Student: What is the target, and where is its site?

Tutor: It is a ubiquitin-like domain-containing protein from the fungal family Sclerotiniaceae. The site spans a beta strand, a neighbouring helix and the loop between them.

Student: Here is the target sequence: MRSSSRGPETPTPASRESKPEPGTGNDIGANSDKPKTIPIKVVDQQGTEITFKIKRNKPLQKIIDAYCSHKEIRDQKMVRFTFDGDRVQTNDTADSLEMDEEGRIDVFFEQQGGGLDN

And the starting nanobody: QVQLQESGGGLVQAGGSLRLSCAASGSVTNIFRMGWYRQAPGKQREFVAISIDGVDVYAGSVKGRFTISRDNAKNTVYLQMNSLEPEDTAVYYCNVEWRGREYWGQGTQVTVSA

Predicted starting complex, target first:
């Protein structure tokens, strides 16, 4: 049994991102490449939504950091962020999680009990 | 010491647009957070939008209508406000966090008439 503060930090997602290099230079759209950003809403247990815009290839950890800074959460171990029920990992991106035109991350505030799973 | 200079407020009809600007002056570099809050009469000040560490963050009430942007070379943050509604009427405050200290502008009035 593991607390959430440790296991997720083993980052090896390089294979998820390093393979696809679409690199097409002759686009059909005019100058279509302007926004590589995606809106991602973070929804808490009360249904309150905060929307973040981030480049699809940037770590979602930046959203976690921004959310915690905005909510004045000093210890990120007190919160858990999930996409489709799975914890967001340090190097996950919107692209690596295959988010569509927009994303949704759920946030849960942990009640301190030491993370006992019993 | 950081000084904040806001501009762009005013009176606009519903459905209109305004663009707010806030420049941070002084010997500042690497500003961590720049953003906008607002306070309507009789209400608590509320978050509108912030730009922090390469991420833009929006309150649900302004999503899709307001756009924050930032020019780090000029230490300036902008708020493009489109599709304004009377409920957007408020004093808008620039907020900056730099080296762990928080700075507030004097506020600029935005009034949206029906």
């Amino acid at each position: 049994m593991r607390s959430s503060s440790r296991g997720p930090e083993t980052p090896t997602p390089a294979s998820r991102e390093s393979k696809p290099e679409p690199g097409t230079g002759n686009d059909i759209g005019a100058n279509s490449d302007k926004p590589k950003t995606i809106p991602i809403k973070v929804v808490d247990q009360q249904g309150t939504e905060i929307t973040f815009k981030i480049k699809r290839n940037k770590p979602l950890q930046k959203i976690i950091d921004a959310y915690c800074s905005h909510k004045e959460i000093r210890d990120q171990k007190m919160v858990r962020f999930t996409f489709d029920g799975d914890r967001v990992q340090t190097n996950d991106t919107a692209d690596s999680l295959e988010m569509d035109e927009e994303g949704r991350i759920d946030v849960f505030f942990e009640q301190q009990g030491g993370g006992l799973d019993n | 010491q950081v000084q904040l200079q806001e501009s762009g407020g005013g009176l606009v009809q519903a459905g209109g647009s305004l663009r707010l600007s806030c420049a941070a002056s002084g010997s500042v570099t690497n500003i961590f957070r720049m953003g906008w809050y607002r306070q309507a009469p009789g209400k608590q000040r509320e978050f509108v939008a912030i730009s922090i560490d390469g991420v833009d963050v929006y309150a649900g009430s302004v999503k899709g209508r307001f756009t924050i942007s930032r020019d780090n070379a000029k230490n300036t943050v902008y708020l493009q406000m489109n599709s304004l509604e009377p409920e957007d009427t408020a004093v808008y405050y620039c907020n900056v966090e730099w080296r762990g200290r928080e700075y507030w502008g004097q506020g600029t009035q935005v009034t949206v008439s029906a």

How do they meet?

Tutor: Every structure and binding effect here is computed, not measured. Numbering is sequential along each chain, not by an antibody scheme. In the binder's CDR2, Asp56 and Tyr58 pair backbone to backbone with target Lys53 and Thr51. Binder Val55 and Val57 rest against target Phe52, and framework Phe47 against target His70.

Student: Is the design with tyrosines in place of CDR2's Asp53 and Asp56 an improvement or a regression?

Tutor: A large predicted regression. Binder Asp53 has a salt bridge to target Lys62, and Asp56 bonds to target Lys53, but the mutant has no reliable pose. Losing two acids near lysines may hurt, though neither mutation is isolated.

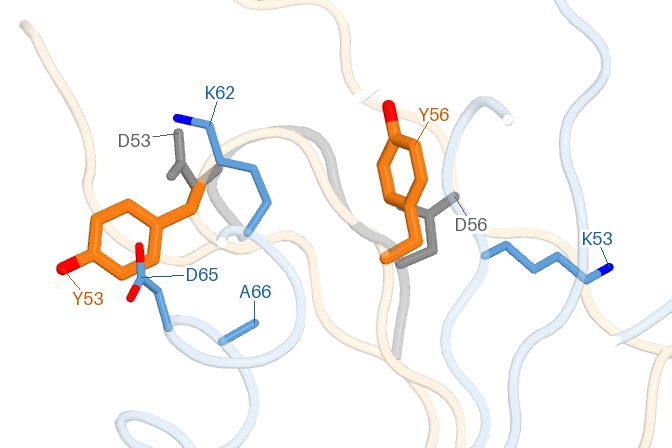
Tyrosines in place of Asp53 and Asp56 near target Lys53 and Lys62, with old side chains gray, new ones orange and target residues blue. Each close-up shows one of several predicted models, with close polar atoms joined by dashes; only those that persist from model to model count as bonds in the text.

Student: What is the predicted consequence of serine in place of CDR2's Gly54?

Tutor: Decline. Glycine grazes target Lys53, and serine adds only a faint contact with target Lys62. Perhaps the loop needs glycine's backbone freedom.

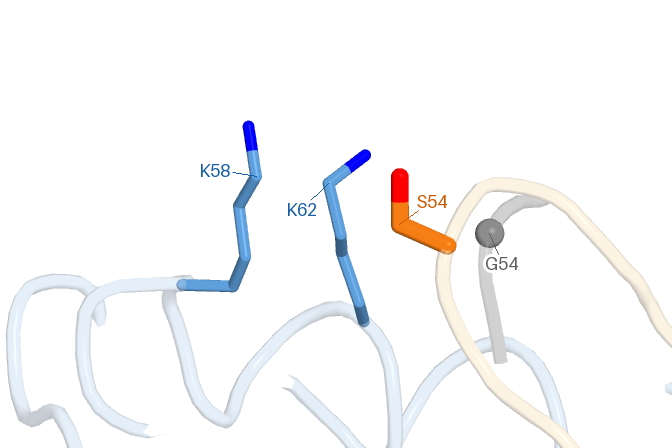
Serine in place of Gly54, near target Lys58 and Lys62.

Student: Is the binder improved by valine in place of CDR2's Ile52?

Tutor: It appears not; predicted binding worsens. Isoleucine brushes Ala66 and Ser69 of the target, while the shorter valine keeps no consistent contact.

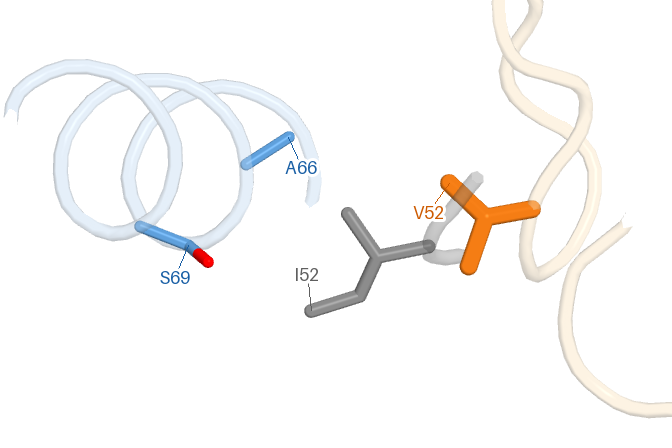
Valine in place of Ile52, near target Ala66 and Ser69.

Student: Does arginine in place of binder Tyr58 help or hurt?

Tutor: It hurts the prediction badly. Tyrosine bonds to target Thr51 and lies against target Lys53; arginine leaves the pose uncertain. Its positive charge may repel that lysine.

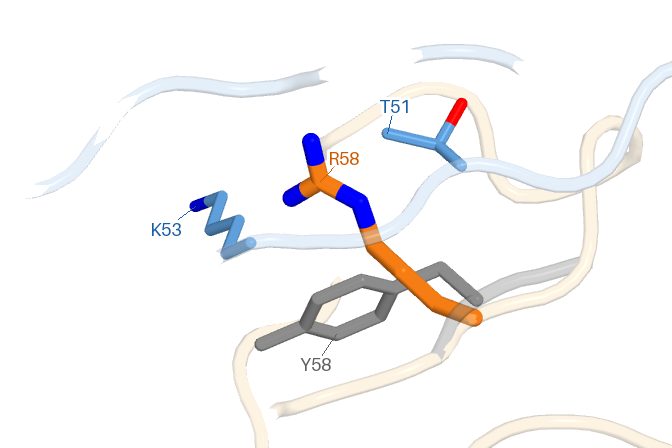
Arginine in place of Tyr58, laid onto the earlier pose by target Thr51 and Lys53.

Student: Are proline in place of binder Val57 and asparagine in place of Tyr58 an improvement or a regression?

Tutor: A large computed regression. The original pair contacts target Thr51, Phe52 and Lys53, whereas the mutant cannot be placed confidently. Proline may distort the paired strand, and asparagine lacks the ring, but their shares are unknown.

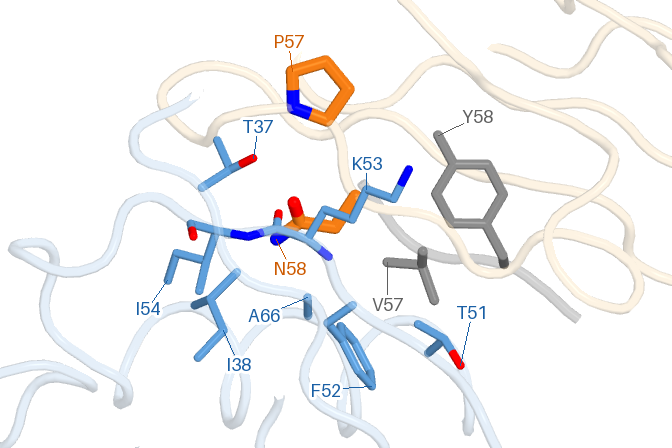
Proline and asparagine in place of Val57 and Tyr58, laid onto the earlier pose by target Thr51, Phe52 and Lys53.

Student: Briefly, what follows from tyrosine in place of CDR1's Arg33?

Tutor: A steep predicted decline. Arginine only skims target Ser69, yet with tyrosine no dependable pose emerges. That contact doesn't explain so large a loss.

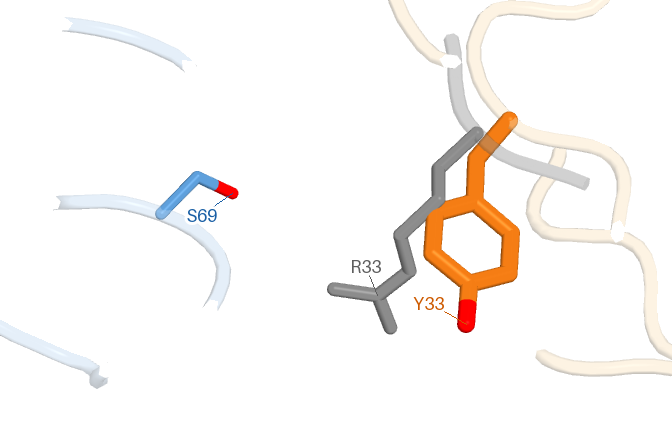
Tyrosine in place of Arg33, near target Ser69.

Student: Is the binder improved by leucine in place of its Ile52?

Tutor: Apparently not; modelled binding worsens. Leucine sits against target Ala66, which isoleucine only brushes, so closer contact isn't enough. Since valine also loses, isoleucine's particular shape may matter.

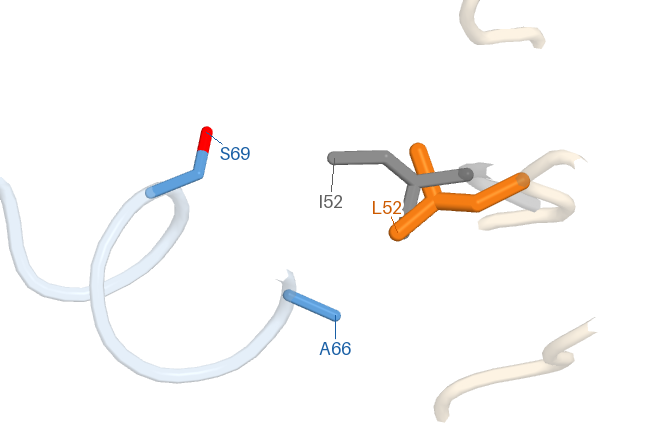
Leucine in place of Ile52, near target Ala66 and Ser69.

Student: Does aspartate in place of binder Arg33 help or hurt?

Tutor: It is predicted to hurt greatly. The light touch on target Ser69 gives way to an uncertain pose. Both aspartate and tyrosine remove a positive charge, which may matter indirectly.

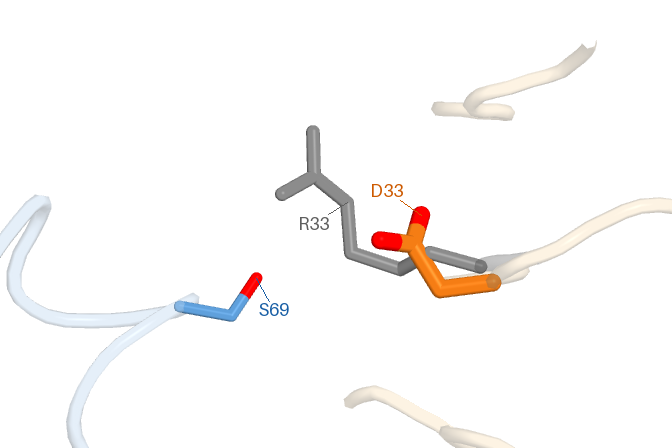
Aspartate in place of Arg33, laid onto the earlier pose by target Ser69.

Student: Are lysine in place of binder Arg33 and glutamate in place of Asp56 an improvement or a regression?

Tutor: A predicted improvement, and both enter the running best. The pose shifts, and Lys33 stays positive but loses the touch on target Ser69. Glu56 keeps the backbone bond to target Lys53 and now also lies against it. Its extra length may help, though the credit can't be divided.

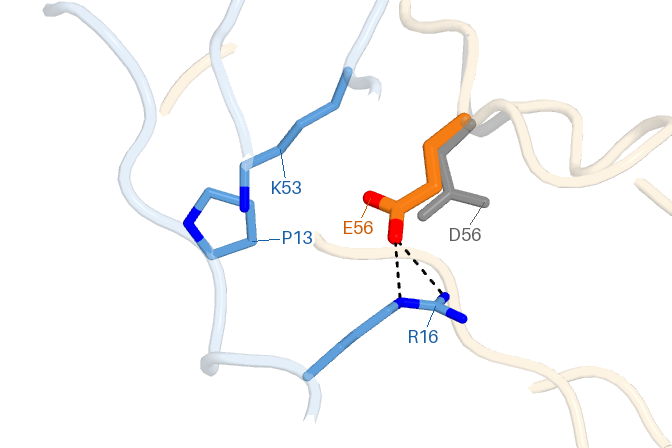
Glutamate in place of Asp56 near target Pro13, Arg16 and Lys53, with the old binder laid onto the new pose.

Student: What is predicted for methionine in place of binder Val57?

Tutor: Improvement. Valine contacts only target Phe52; with another shift in pose, methionine reaches target Ile50 and His70 too. Its long, flexible, nonpolar chain seems suited to spanning strand and helix. It is carried forward.

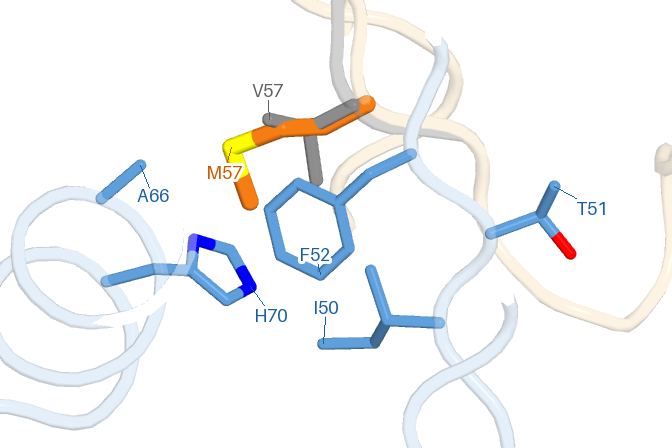
Methionine in place of Val57, near target Ile50, Phe52 and His70.

Student: Is the binder improved by glutamate in place of its Asp53 and methionine in place of Val55?

Tutor: It appears so in the prediction, and both join the running best. Glu53 retains the salt bridge to target Lys62 and adds a hydrogen bond, involving backbone, to target Lys58. Met55 trades target Phe52 for Ile63 while keeping Ile54 and Lys62. Longer reach may help either one; neither is tested alone.

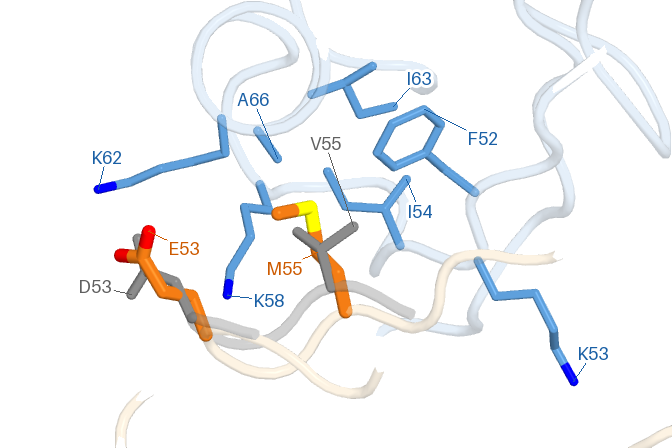
Glutamate and methionine in place of Asp53 and Val55, near target Ile54, Lys58, Lys62 and Ile63.

Student: Do serine in place of binder Gly54 and aspartate in place of Glu56 help or hurt?

Tutor: They hurt predicted binding. Serine again adds a faint touch on target Lys62, while aspartate keeps only the backbone bond to target Lys53. Serine alone loses in the starting design, so aspartate can't take all the blame with certainty.

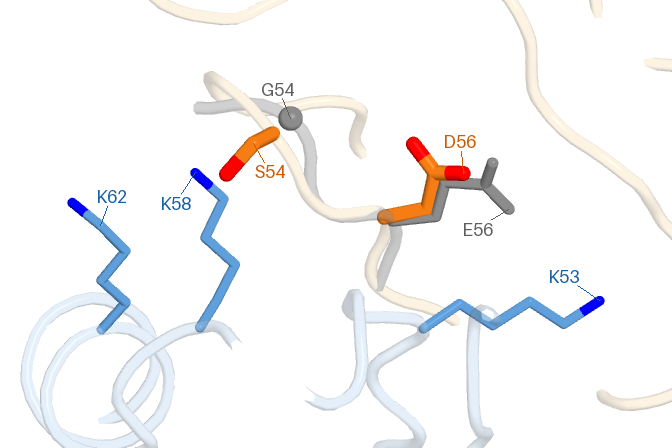
Serine and aspartate in place of Gly54 and Glu56, near target Lys53, Lys58 and Lys62.

Student: Are valine in place of CDR2's Ile50 and histidine in place of Tyr58 an improvement or a regression?

Tutor: A large modelled regression. Valine loses a marginal contact with target His70. Histidine keeps the bond to target Thr51 but no longer leans on target Lys53. Binder Glu53 also loses its salt bridge, suggesting that the smaller pair unsettles the wider interface.

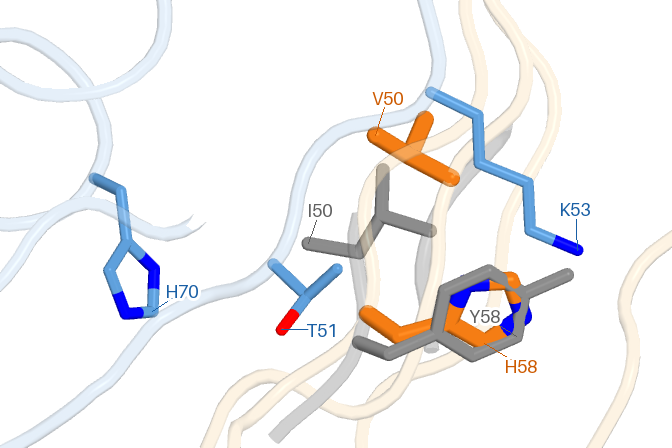
Valine and histidine in place of binder Ile50 and Tyr58, near target Thr51, Lys53 and His70.

Student: Briefly, what follows from threonine in place of binder Glu56 and glutamate in place of Tyr58?

Tutor: A predicted decline. The pose shifts and both backbone bonds survive, but both positions stop packing against target Lys53. Glu58 forms a salt bridge with that lysine, which apparently doesn't compensate.

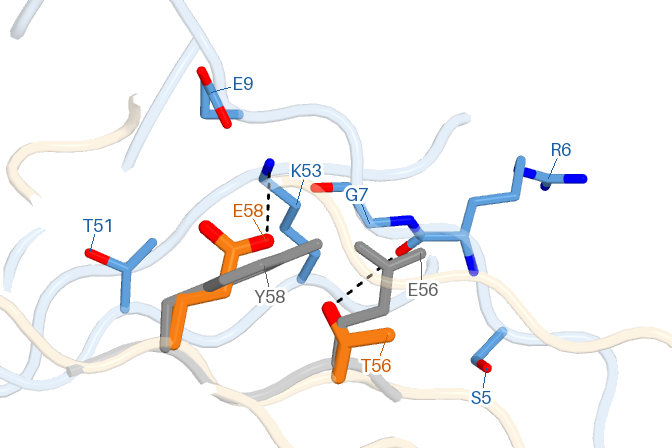
Threonine and glutamate in place of Glu56 and Tyr58 near target Thr51 and Lys53, with the old binder laid onto the new pose.

Student: Is the binder improved by serine in place of its Tyr58?

Tutor: It appears not; computed binding worsens. The backbone bond to target Thr51 remains, but contact with target Lys53 disappears. This suggests that the ring contributes by covering the lysine's nonpolar stem.

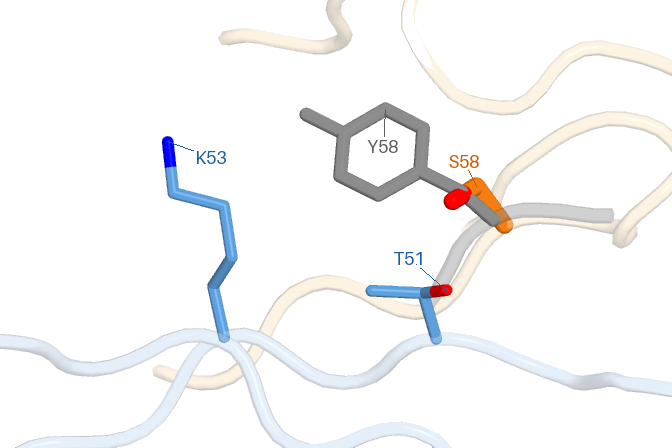
Serine in place of Tyr58, near target Thr51 and Lys53.

Student: Does tyrosine in place of binder Met57 help or hurt?

Tutor: It hurts severely in the prediction. Methionine nestles among target Ile50, Phe52 and His70, while tyrosine yields no trustworthy pose. A rigid ring may not fit there.

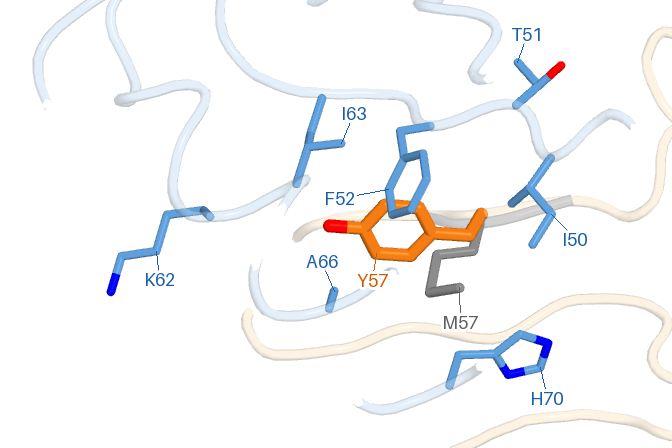
Tyrosine in place of Met57, laid onto the earlier pose by target Ile50, Phe52 and His70.

Student: Are leucine in place of binder Ile50 and isoleucine in place of Met57 an improvement or a regression?

Tutor: A large predicted regression. Leucine loses the light contact with target His70, and Ile57, like valine, reaches only target Phe52. Binder Phe47 also loses contact with target Ile50. A beta-branched chain at 57 probably falls short, though either mutation could contribute.

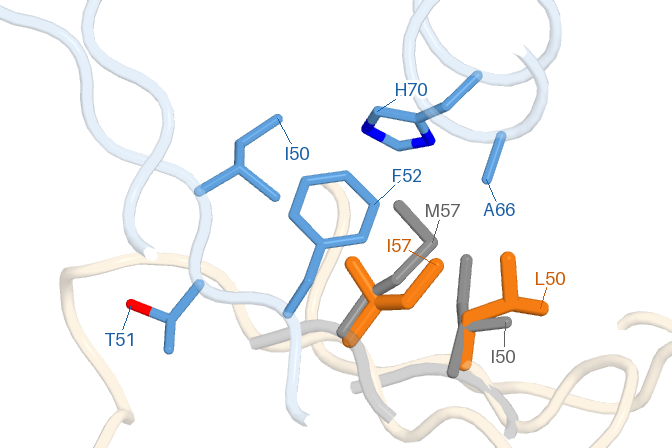
Leucine and isoleucine in place of binder Ile50 and Met57, near target Ile50, Phe52 and His70.

Student: What is predicted for leucine in place of binder Glu56?

Tutor: Decline. Leucine preserves the backbone bond to target Lys53 but not the packing. A long acidic chain plausibly suits that lysine better than a branched, uncharged one.

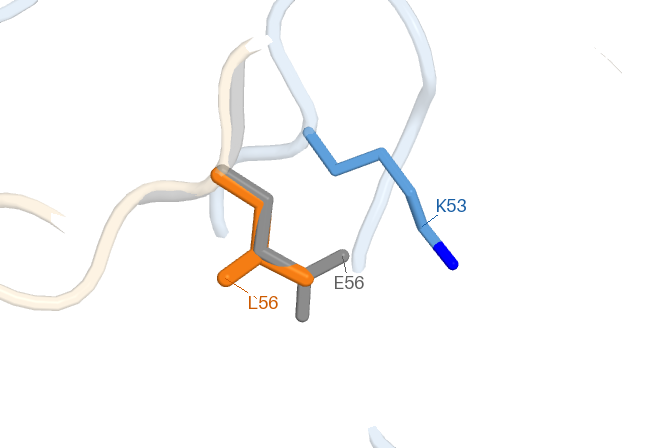
Leucine in place of Glu56 near target Lys53, with the old binder laid onto the new pose.

Student: Is the binder improved by phenylalanine in place of its Tyr58?

Tutor: It appears not; predicted binding is about the same, so tyrosine stays. Phenylalanine keeps the contacts with target Thr51 and Lys53, suggesting that the hydroxyl is dispensable. Binder Glu56 stops packing against that lysine without evident cost, so packing alone may not explain glutamate's value.

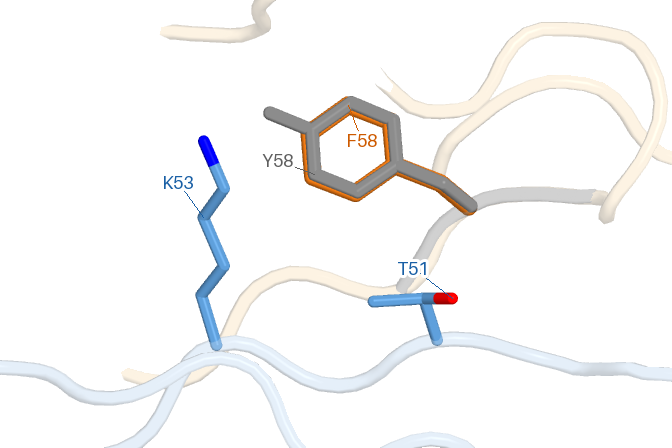
Phenylalanine in place of Tyr58, near target Thr51 and Lys53.

Student: Which design is best overall?

Tutor: The one carrying Lys33, Glu53, Met55, Glu56 and Met57. It is predicted to bind far better than the start, with a confidently modelled interface. Its sequence is: QVQLQESGGGLVQAGGSLRLSCAASGSVTNIFKMGWYRQAPGKQREFVAISIEGMEMYAGSVKGRFTISRDNAKNTVYLQMNSLEPEDTAVYYCNVEWRGREYWGQGTQVTVSA

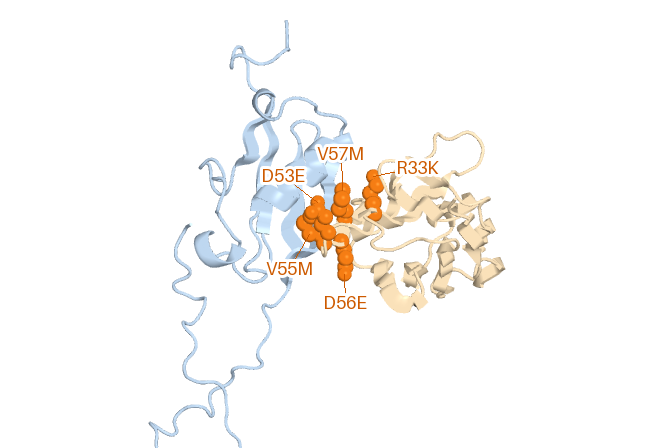
The final complex, with the target pale blue, the binder pale orange and side chains that differ from the start as orange spheres.

Student: What does this target want from a binder?

Tutor: The predictions favor backbone pairing along its strand: binder Glu56, Tyr58 and Gly60 with target Lys53, Thr51 and Glu49. Framework Phe47 adds packing against target Ile50 and His70, and framework Lys63 against target Thr51.

Between strand and helix, they favor flexible nonpolar reach, with methionine at binder position 57 and, on evidence shared with Glu53, at 55. Facing the target's lysines, they favor glutamates at binder positions 53 and 56, and tyrosine or phenylalanine at 58.

They also favor keeping the binder's Gly54, Ile52, a positive residue at 33 and, less certainly, Ile50, although these make little or no contact. They argue against tyrosine or beta-branched residues at 57, leucine at 56, and small or charged replacements for the ring at 58.